Biochemist: The target is a RelE/ParE family toxin from a type II toxin-antitoxin system of Herbaspirillum: MGLSVQQLAAVQEVLQDATHANALAALRSALPRLVCSRCDQEDMRGETPYWRGHRYALYLVDTDAHCWRVVDGPDEASGVVIVRFS

The starting binder is a nanobody: DVQLQASGGGSVQAGGSLRLSCVASQNILSDFPVGWYRQVPGSQRERVALILFDRAKYAGSVEGRFTISRDNAKNSIYLQMNNLKPEDSAVYYCRAQDDRYYWGQGTQVTVSS

Modelled complex:
Amino acid sequence: MGLSVQQLAAVQEVLQDATHANALAALRSALPRLVCSRCDQEDMRGETPYWRGHRYALYLVDTDAHCWRVVDGPDEASGVVIVRFS
Amino acid sequence: DVQLQASGGGSVQAGGSLRLSCVASQNILSDFPVGWYRQVPGSQRERVALILFDRAKYAGSVEGRFTISRDNAKNSIYLQMNNLKPEDSAVYYCRAQDDRYYWGQGTQVTVSS
Repeated sequence: MGLSVQQLAAVQEVLQDATHANALAALRSALPRLVCSRCDQEDMRGETPYWRGHRYALYLVDTDAHCWRVVDGPDEASGVVIVRFS
Repeated sequence: DVQLQASGGGSVQAGGSLRLSCVASQNILSDFPVGWYRQVPGSQRERVALILFDRAKYAGSVEGRFTISRDNAKNSIYLQMNNLKPEDSAVYYCRAQDDRYYWGQGTQVTVSS
């Protein structure tokens, strides 16, 4: 239904770990049931990230309706999108 | 490298329709976001439509008039544009993501009053 506090913390921990060459693969390995994808800055321009780390921005996304939307908190989120800073 | 070829642009009078097509040189499948962008000279590119997690989202200025779709079997992305307005005149670019981002040449859409 939504993301738990534990899932969100695990996502941020993976994204902050600089040893991951492919953060999306690391997310899928650490949280196999998490719906996640990677976009670039152009795809998410105009959207508000939930969190900005040093290397990645994290967006929380709801896909339960017929269109996707960025949401403010984990209770409504059905998946996450990450964007790597260039 | 994935190459994207956009086509289907042209000149049309206001109220008309166009269908843009974008063919990828390689498999750009299902899990990856796909989108259409447009640019008027002197401005930043504007996201027109983006499919993410099998859901579409549109710029407010085109919602209800444009429809993005994809056909994974043909490695193709489409933009059906109805009820076109002069403000829709721009170069339209398709975009798909795998491990890298590629911008191909766009296709010009010109809508006259």

How does it sit on the toxin?

Structural biologist: All the structures and outcomes here come from computation, and none has been checked by experiment. With each chain numbered sequentially, CDR2 residues L50, L52 and F53 cover a largely hydrophobic target patch that includes V35, V61, W68 and V81. CDR3 runs along target R38 to D40, and binder R95 forms salt bridges with target D40 and D43.

Biochemist: What does the first trial, A56D in CDR2, do?

Structural biologist: It is predicted to be severely damaging. The alanine only grazes target H66, C67 and W68, and the variant has no reliable pose. A charge may be hard to accommodate there. The starting design remains the running best.

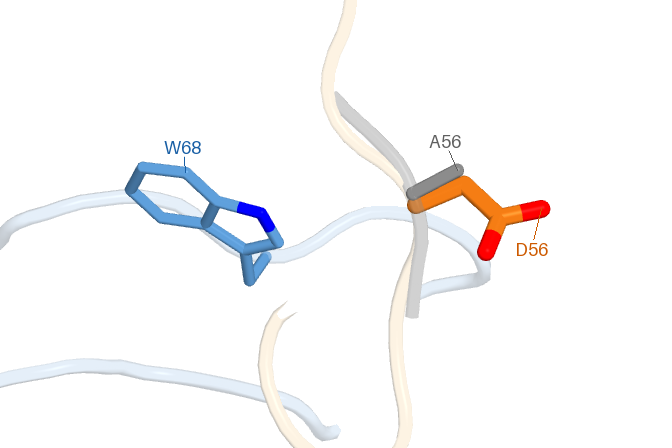
A56D laid onto the earlier pose near target W68, with the old side chain gray, the new one orange and target residues blue. In every panel, a dashed line is a polar contact in that particular model; the text follows the consensus of the predictions, so the two can differ.

Biochemist: And D31E/P33T in CDR1, together with F53I in CDR2?

Structural biologist: That comes out ahead in the prediction and becomes the running best. The pose shifts, and binder E31 makes a backbone hydrogen bond to target S37. Where proline rested on target C39, T33 hydrogen-bonds to the R38 backbone. The smaller I53 keeps target V35 and T63 and adds W68. Better pairing with the target strand may help, but this trial cannot separate the substitutions.

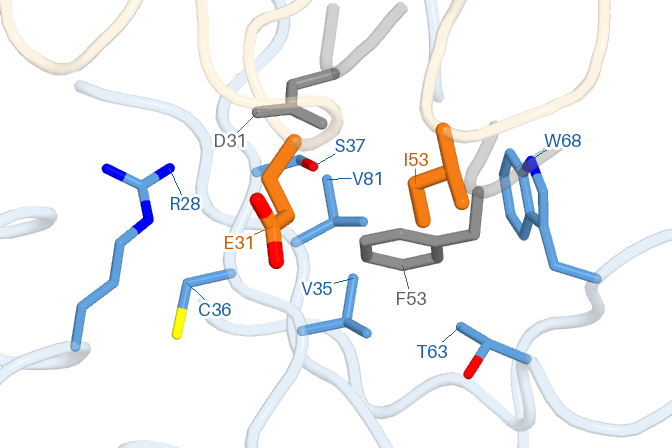
F53I and D31E beside target V35, S37, T63 and W68.

Biochemist: What about I53T with D98L/Y101R in CDR3?

Structural biologist: It is computed to be highly unfavorable, with no dependable pose. The substitutions put a polar group on the hydrophobic patch, remove the acid paired with target R28, and bring a positive charge near target R38. Any of these could be responsible.

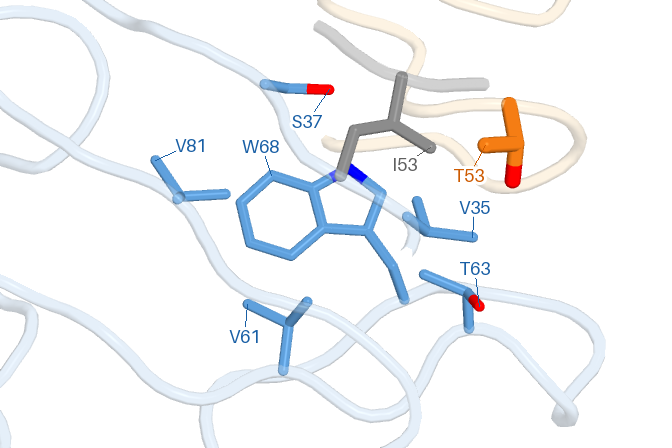
I53T among target V35, T63 and W68.

Biochemist: How does Q97A/D98Y/D99L, all in CDR3, fare?

Structural biologist: It comes out far behind in the prediction and cannot be placed with confidence. Binder Q97 made little contact, but D98 and D99 formed salt bridges with target R28 and R84, respectively. Losing both acids beside this basic surface is a plausible cause.

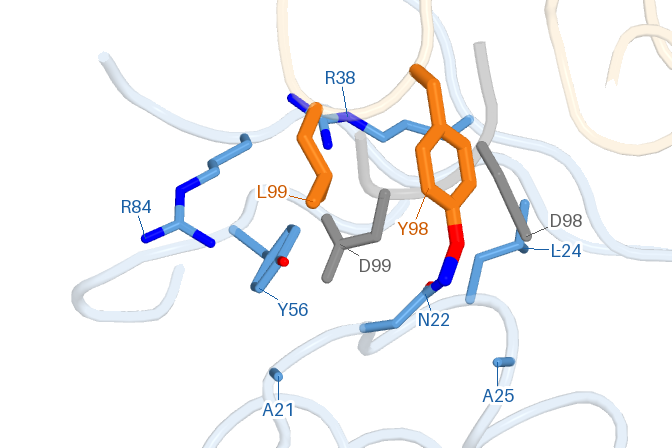
D99L and D98Y near target N22, L24, R38 and R84.

Biochemist: And Y101D alone?

Structural biologist: That is predicted to boost binding, and it is carried forward. The tyrosine hydrogen-bonded to target R38 and D40, whereas the aspartate forms a salt bridge with R38. Complementing that arginine's charge probably explains the gain.

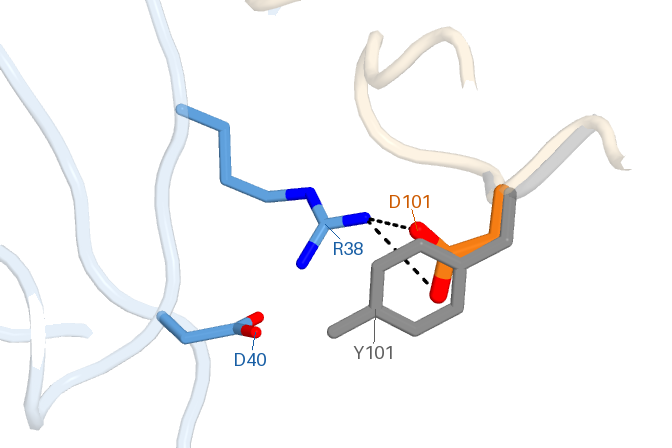
Y101D beside target R38 and D40.

Biochemist: What happens with E31G/F32L/I53V, across CDR1 and CDR2?

Structural biologist: The set is predicted to diminish binding. Glycine retains the backbone bond to target S37 but gives up the glutamate's salt bridge with R28 and its packing on V35 and C36. The shorter valine reaches only target W68, while binder position 32 stays peripheral. Lost side-chain contact seems the likely cost.

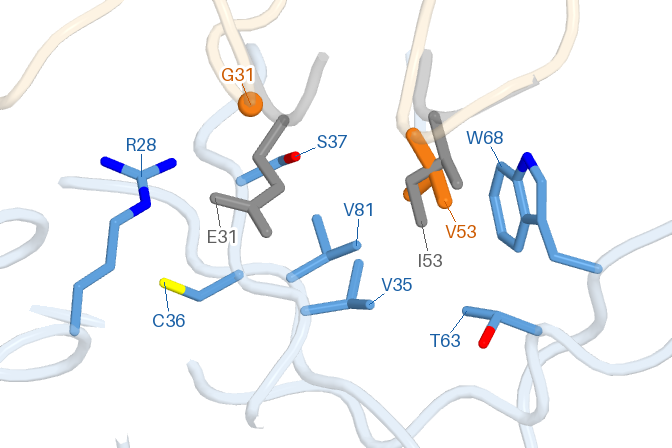
I53V and E31G with target R28, V35, T63 and W68.

Biochemist: What does D99V do in CDR3?

Structural biologist: It is predicted to be tolerated, with no real change, so the running best stands. Valine loses the salt bridge to target R84 and the hydrogen bond to Y56, but still touches N22 and bonds to R84 through its backbone. The charge appears dispensable.

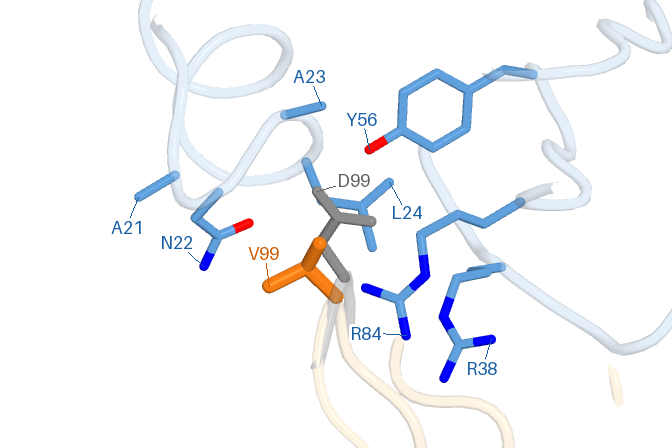
D99V near target N22, Y56 and R84.

Biochemist: And leucine there, D99L?

Structural biologist: It comes out level in the prediction, and D99 stays. Leucine lies against target N22 and Y56, with backbone bonds to R38 and R84. This suggests that the earlier Q97A/D98Y/D99L result owed more to the other substitutions, though the background differed.

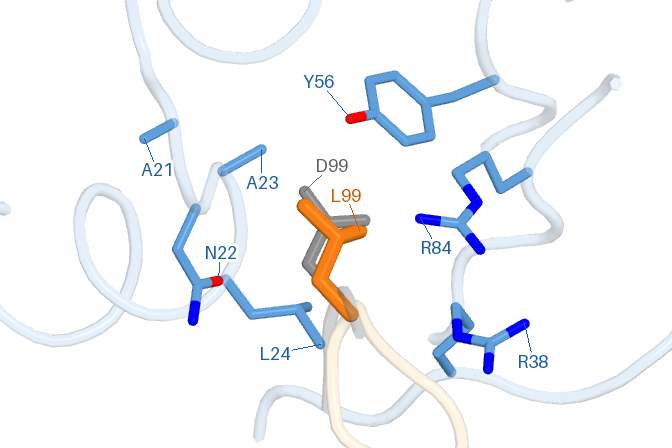
D99L near target N22, R38, Y56 and R84.

Biochemist: What about T33P, restoring the original CDR1 residue?

Structural biologist: It is predicted to diminish binding sharply, and no trustworthy pose emerges. Threonine hydrogen-bonded to the backbone of target R38. Proline has neither a hydroxyl nor a backbone NH to donate, and it constrains the loop, so the current arrangement probably depends on that bond or that loop shape.

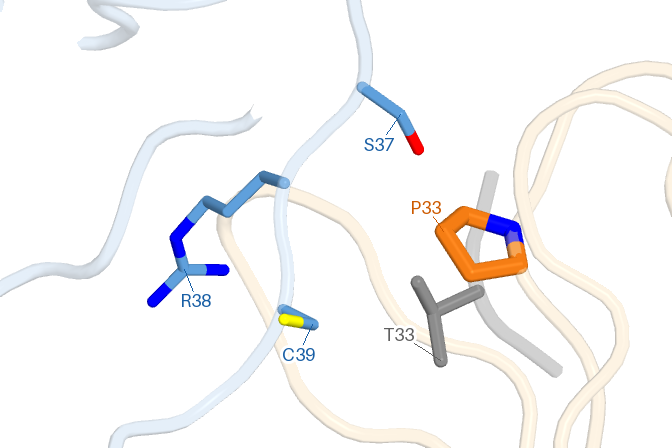
T33P against target S37, R38 and C39.

Biochemist: How about E31D/F32W in CDR1 with D54G in CDR2?

Structural biologist: That is computed to be about neutral and is not kept. The shorter acid still pairs with target R28 and bonds to S37. Tryptophan only brushes R28, as phenylalanine did, and glycine gives up only faint contact with target H66 and W68.

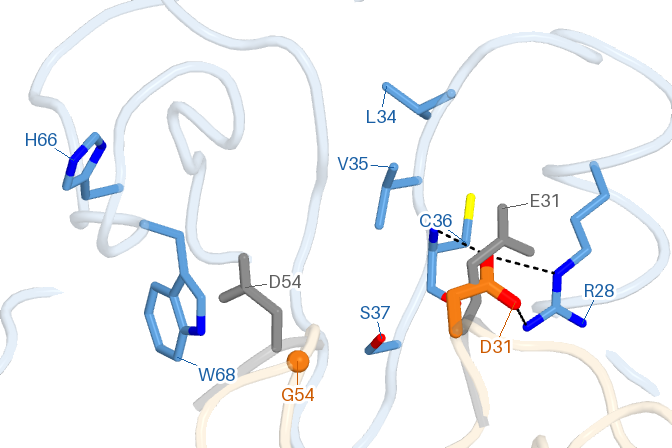
E31D and D54G with target R28, S37, H66 and W68.

Biochemist: And L52F in CDR2 with R95D/D99T in CDR3?

Structural biologist: This trial is predicted to be very damaging, leaving the pose uncertain. Binder L52 fitted against target C39 and W68, where a ring might be too bulky. R95D turns a salt bridge with target D40 into a possible repulsion. Those seem likelier causes than D99T, given the tolerance seen at that position.

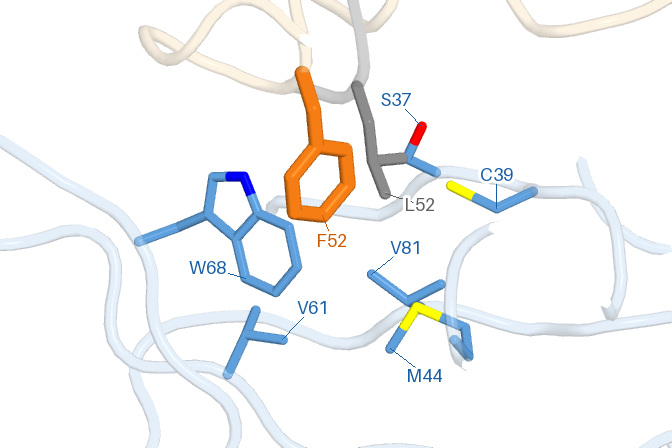
L52F among target C39, M44, W68 and V81.

Biochemist: What comes of D54G with Q97L/R100G in CDR3?

Structural biologist: The combination is predicted to be advantageous and becomes the running best. Glutamine's hydrogen bond to target D40 gives way to leucine packing on R38 and C39. Neither glycine makes steady contact, but nearby I53 and D99 gain bonds to target W68 and L24, respectively. Nonpolar packing, freer loops or less positive charge near the target's arginines could each contribute.

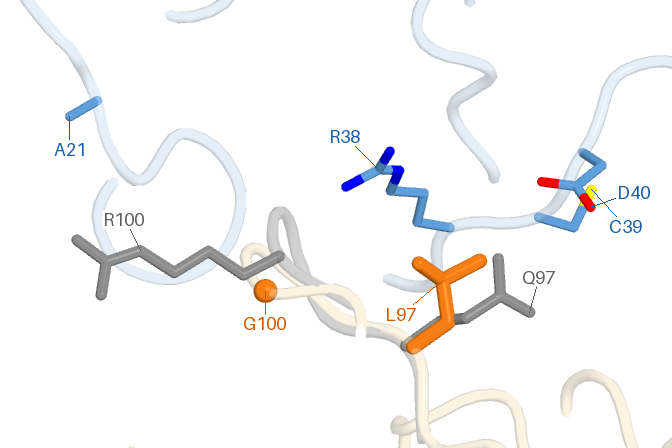
Q97L and R100G near target R38, C39 and D40.

Biochemist: What about L29S/I53L/L97Q, one in each CDR?

Structural biologist: It comes out behind in the prediction. Serine loses a glancing contact with target R28, and glutamine bonds to D40 and D43 instead of packing on R38. Binder L53 reaches target V61 and V81 but leaves W68, and in the shifted pose L52 loses its backbone bond to W68. The new contacts apparently do not repay those lost.

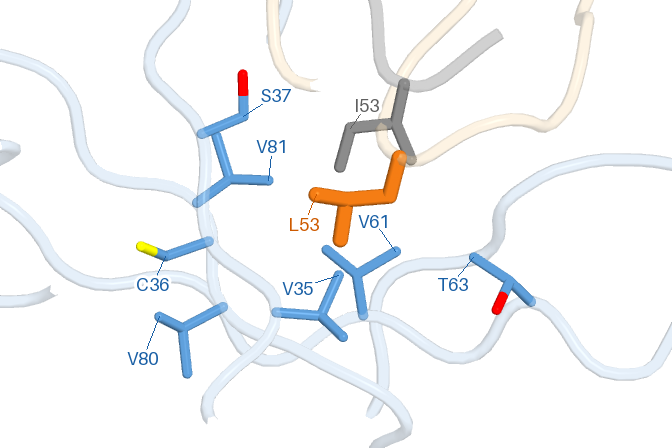
I53L among target V35, V61, T63 and V81.

Biochemist: And E31D/I53L/L97Q?

Structural biologist: That is computed to be unfavorable. Binder D31 gains a salt bridge with target R28, but L53 loses V35, T63 and the backbone bond to W68. Glutamine trades leucine's packing for a hydrogen bond to target D40. The shared I53L/L97Q pair looks suspect, though neither is isolated.

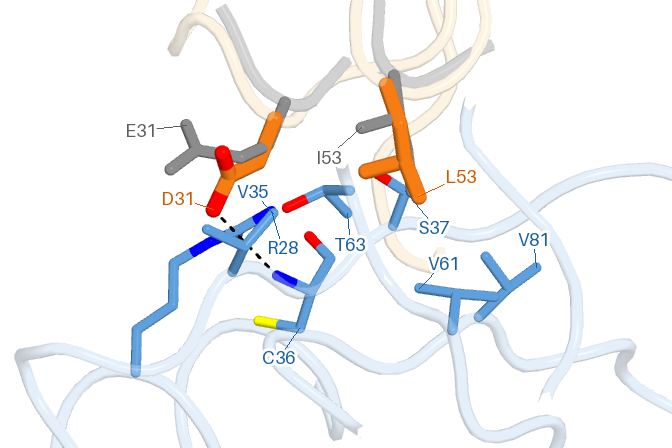
I53L and E31D with target R28, V35, S37 and V61.

Biochemist: What does L29S/E31D/L97Q give?

Structural biologist: It falls far behind in the prediction. Binder D31 holds on to target S37, but serine loses touch with R28 and glutamine turns toward D40 and D43. The pose shifts, costing binder L52 its packing on C39 and its bond to W68. L97Q is common to these three setbacks, but the contacts do not explain why this one is larger.

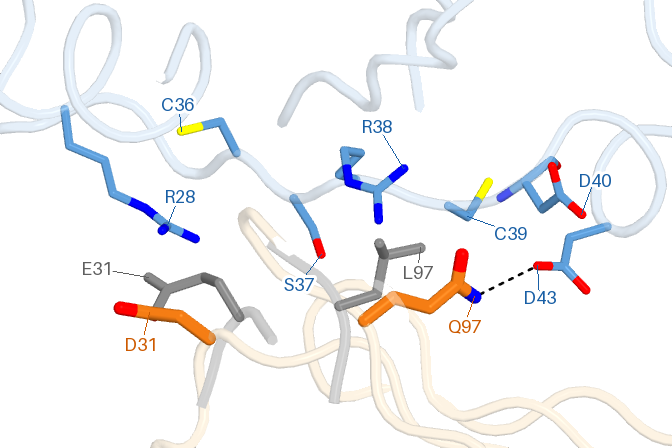
E31D and L97Q with target R28, S37, D40 and D43.

Biochemist: And E31I/R55K/D99N, spread over the CDRs?

Structural biologist: It is predicted to be damaging. Isoleucine leans on target R28 but loses the backbone bond to S37. Lysine rests on target W68 as arginine did, while asparagine exchanges bonds to the A23 to A25 backbone for others to A21 and R84. Either loss of backbone contact could matter.

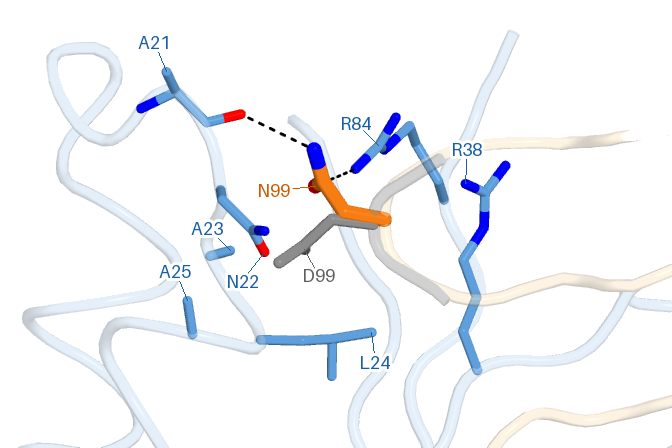
D99N near target A21, N22, R38 and R84.

Biochemist: Which design is best overall?

Structural biologist: The one carrying D31E/P33T/F53I/D54G/Q97L/R100G/Y101D, which comes out far ahead of the start in the prediction and has a confidently modelled interface: DVQLQASGGGSVQAGGSLRLSCVASQNILSEFTVGWYRQVPGSQRERVALILIGRAKYAGSVEGRFTISRDNAKNSIYLQMNNLKPEDSAVYYCRALDDGDYWGQGTQVTVSS

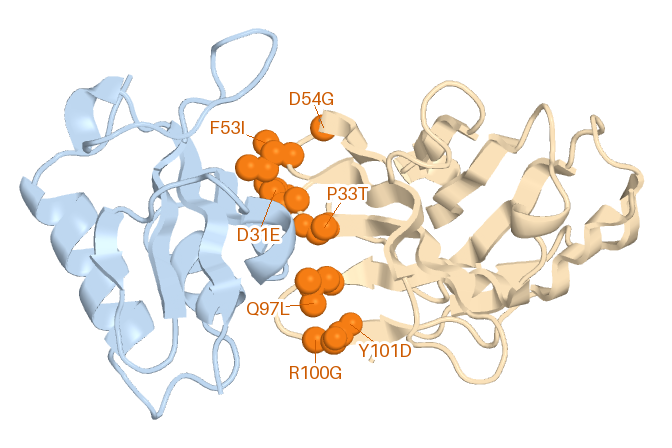
The whole final complex, with the target pale blue, the binder pale orange and side chains that differ from the start as orange spheres.

Biochemist: So what does this target want from a binder?

Structural biologist: The predictions favor hydrogen bonds along the target strand at S37 and R38, made by binder positions 31, 33, 98 and 99. Single substitutions support threonine over proline at 33, and aspartate over tyrosine at 101, near target R38.

With less certainty, since the substitutions came in groups, they favor aliphatic side chains at binder L52 and I53 against target W68 and its neighbors, and at L97 against R38 and C39. They also favor keeping matched charges: binder D98 with target R28, and binder R95 with target D40. Binder position 99 accepts valine or leucine, and 32 and 54 appear permissive.

The things to avoid are aspartate at 56, proline at 33, and combinations that shrink or reshape I53, restore glutamine at 97, reverse the charge at 95, or remove the acid at 31 or 98.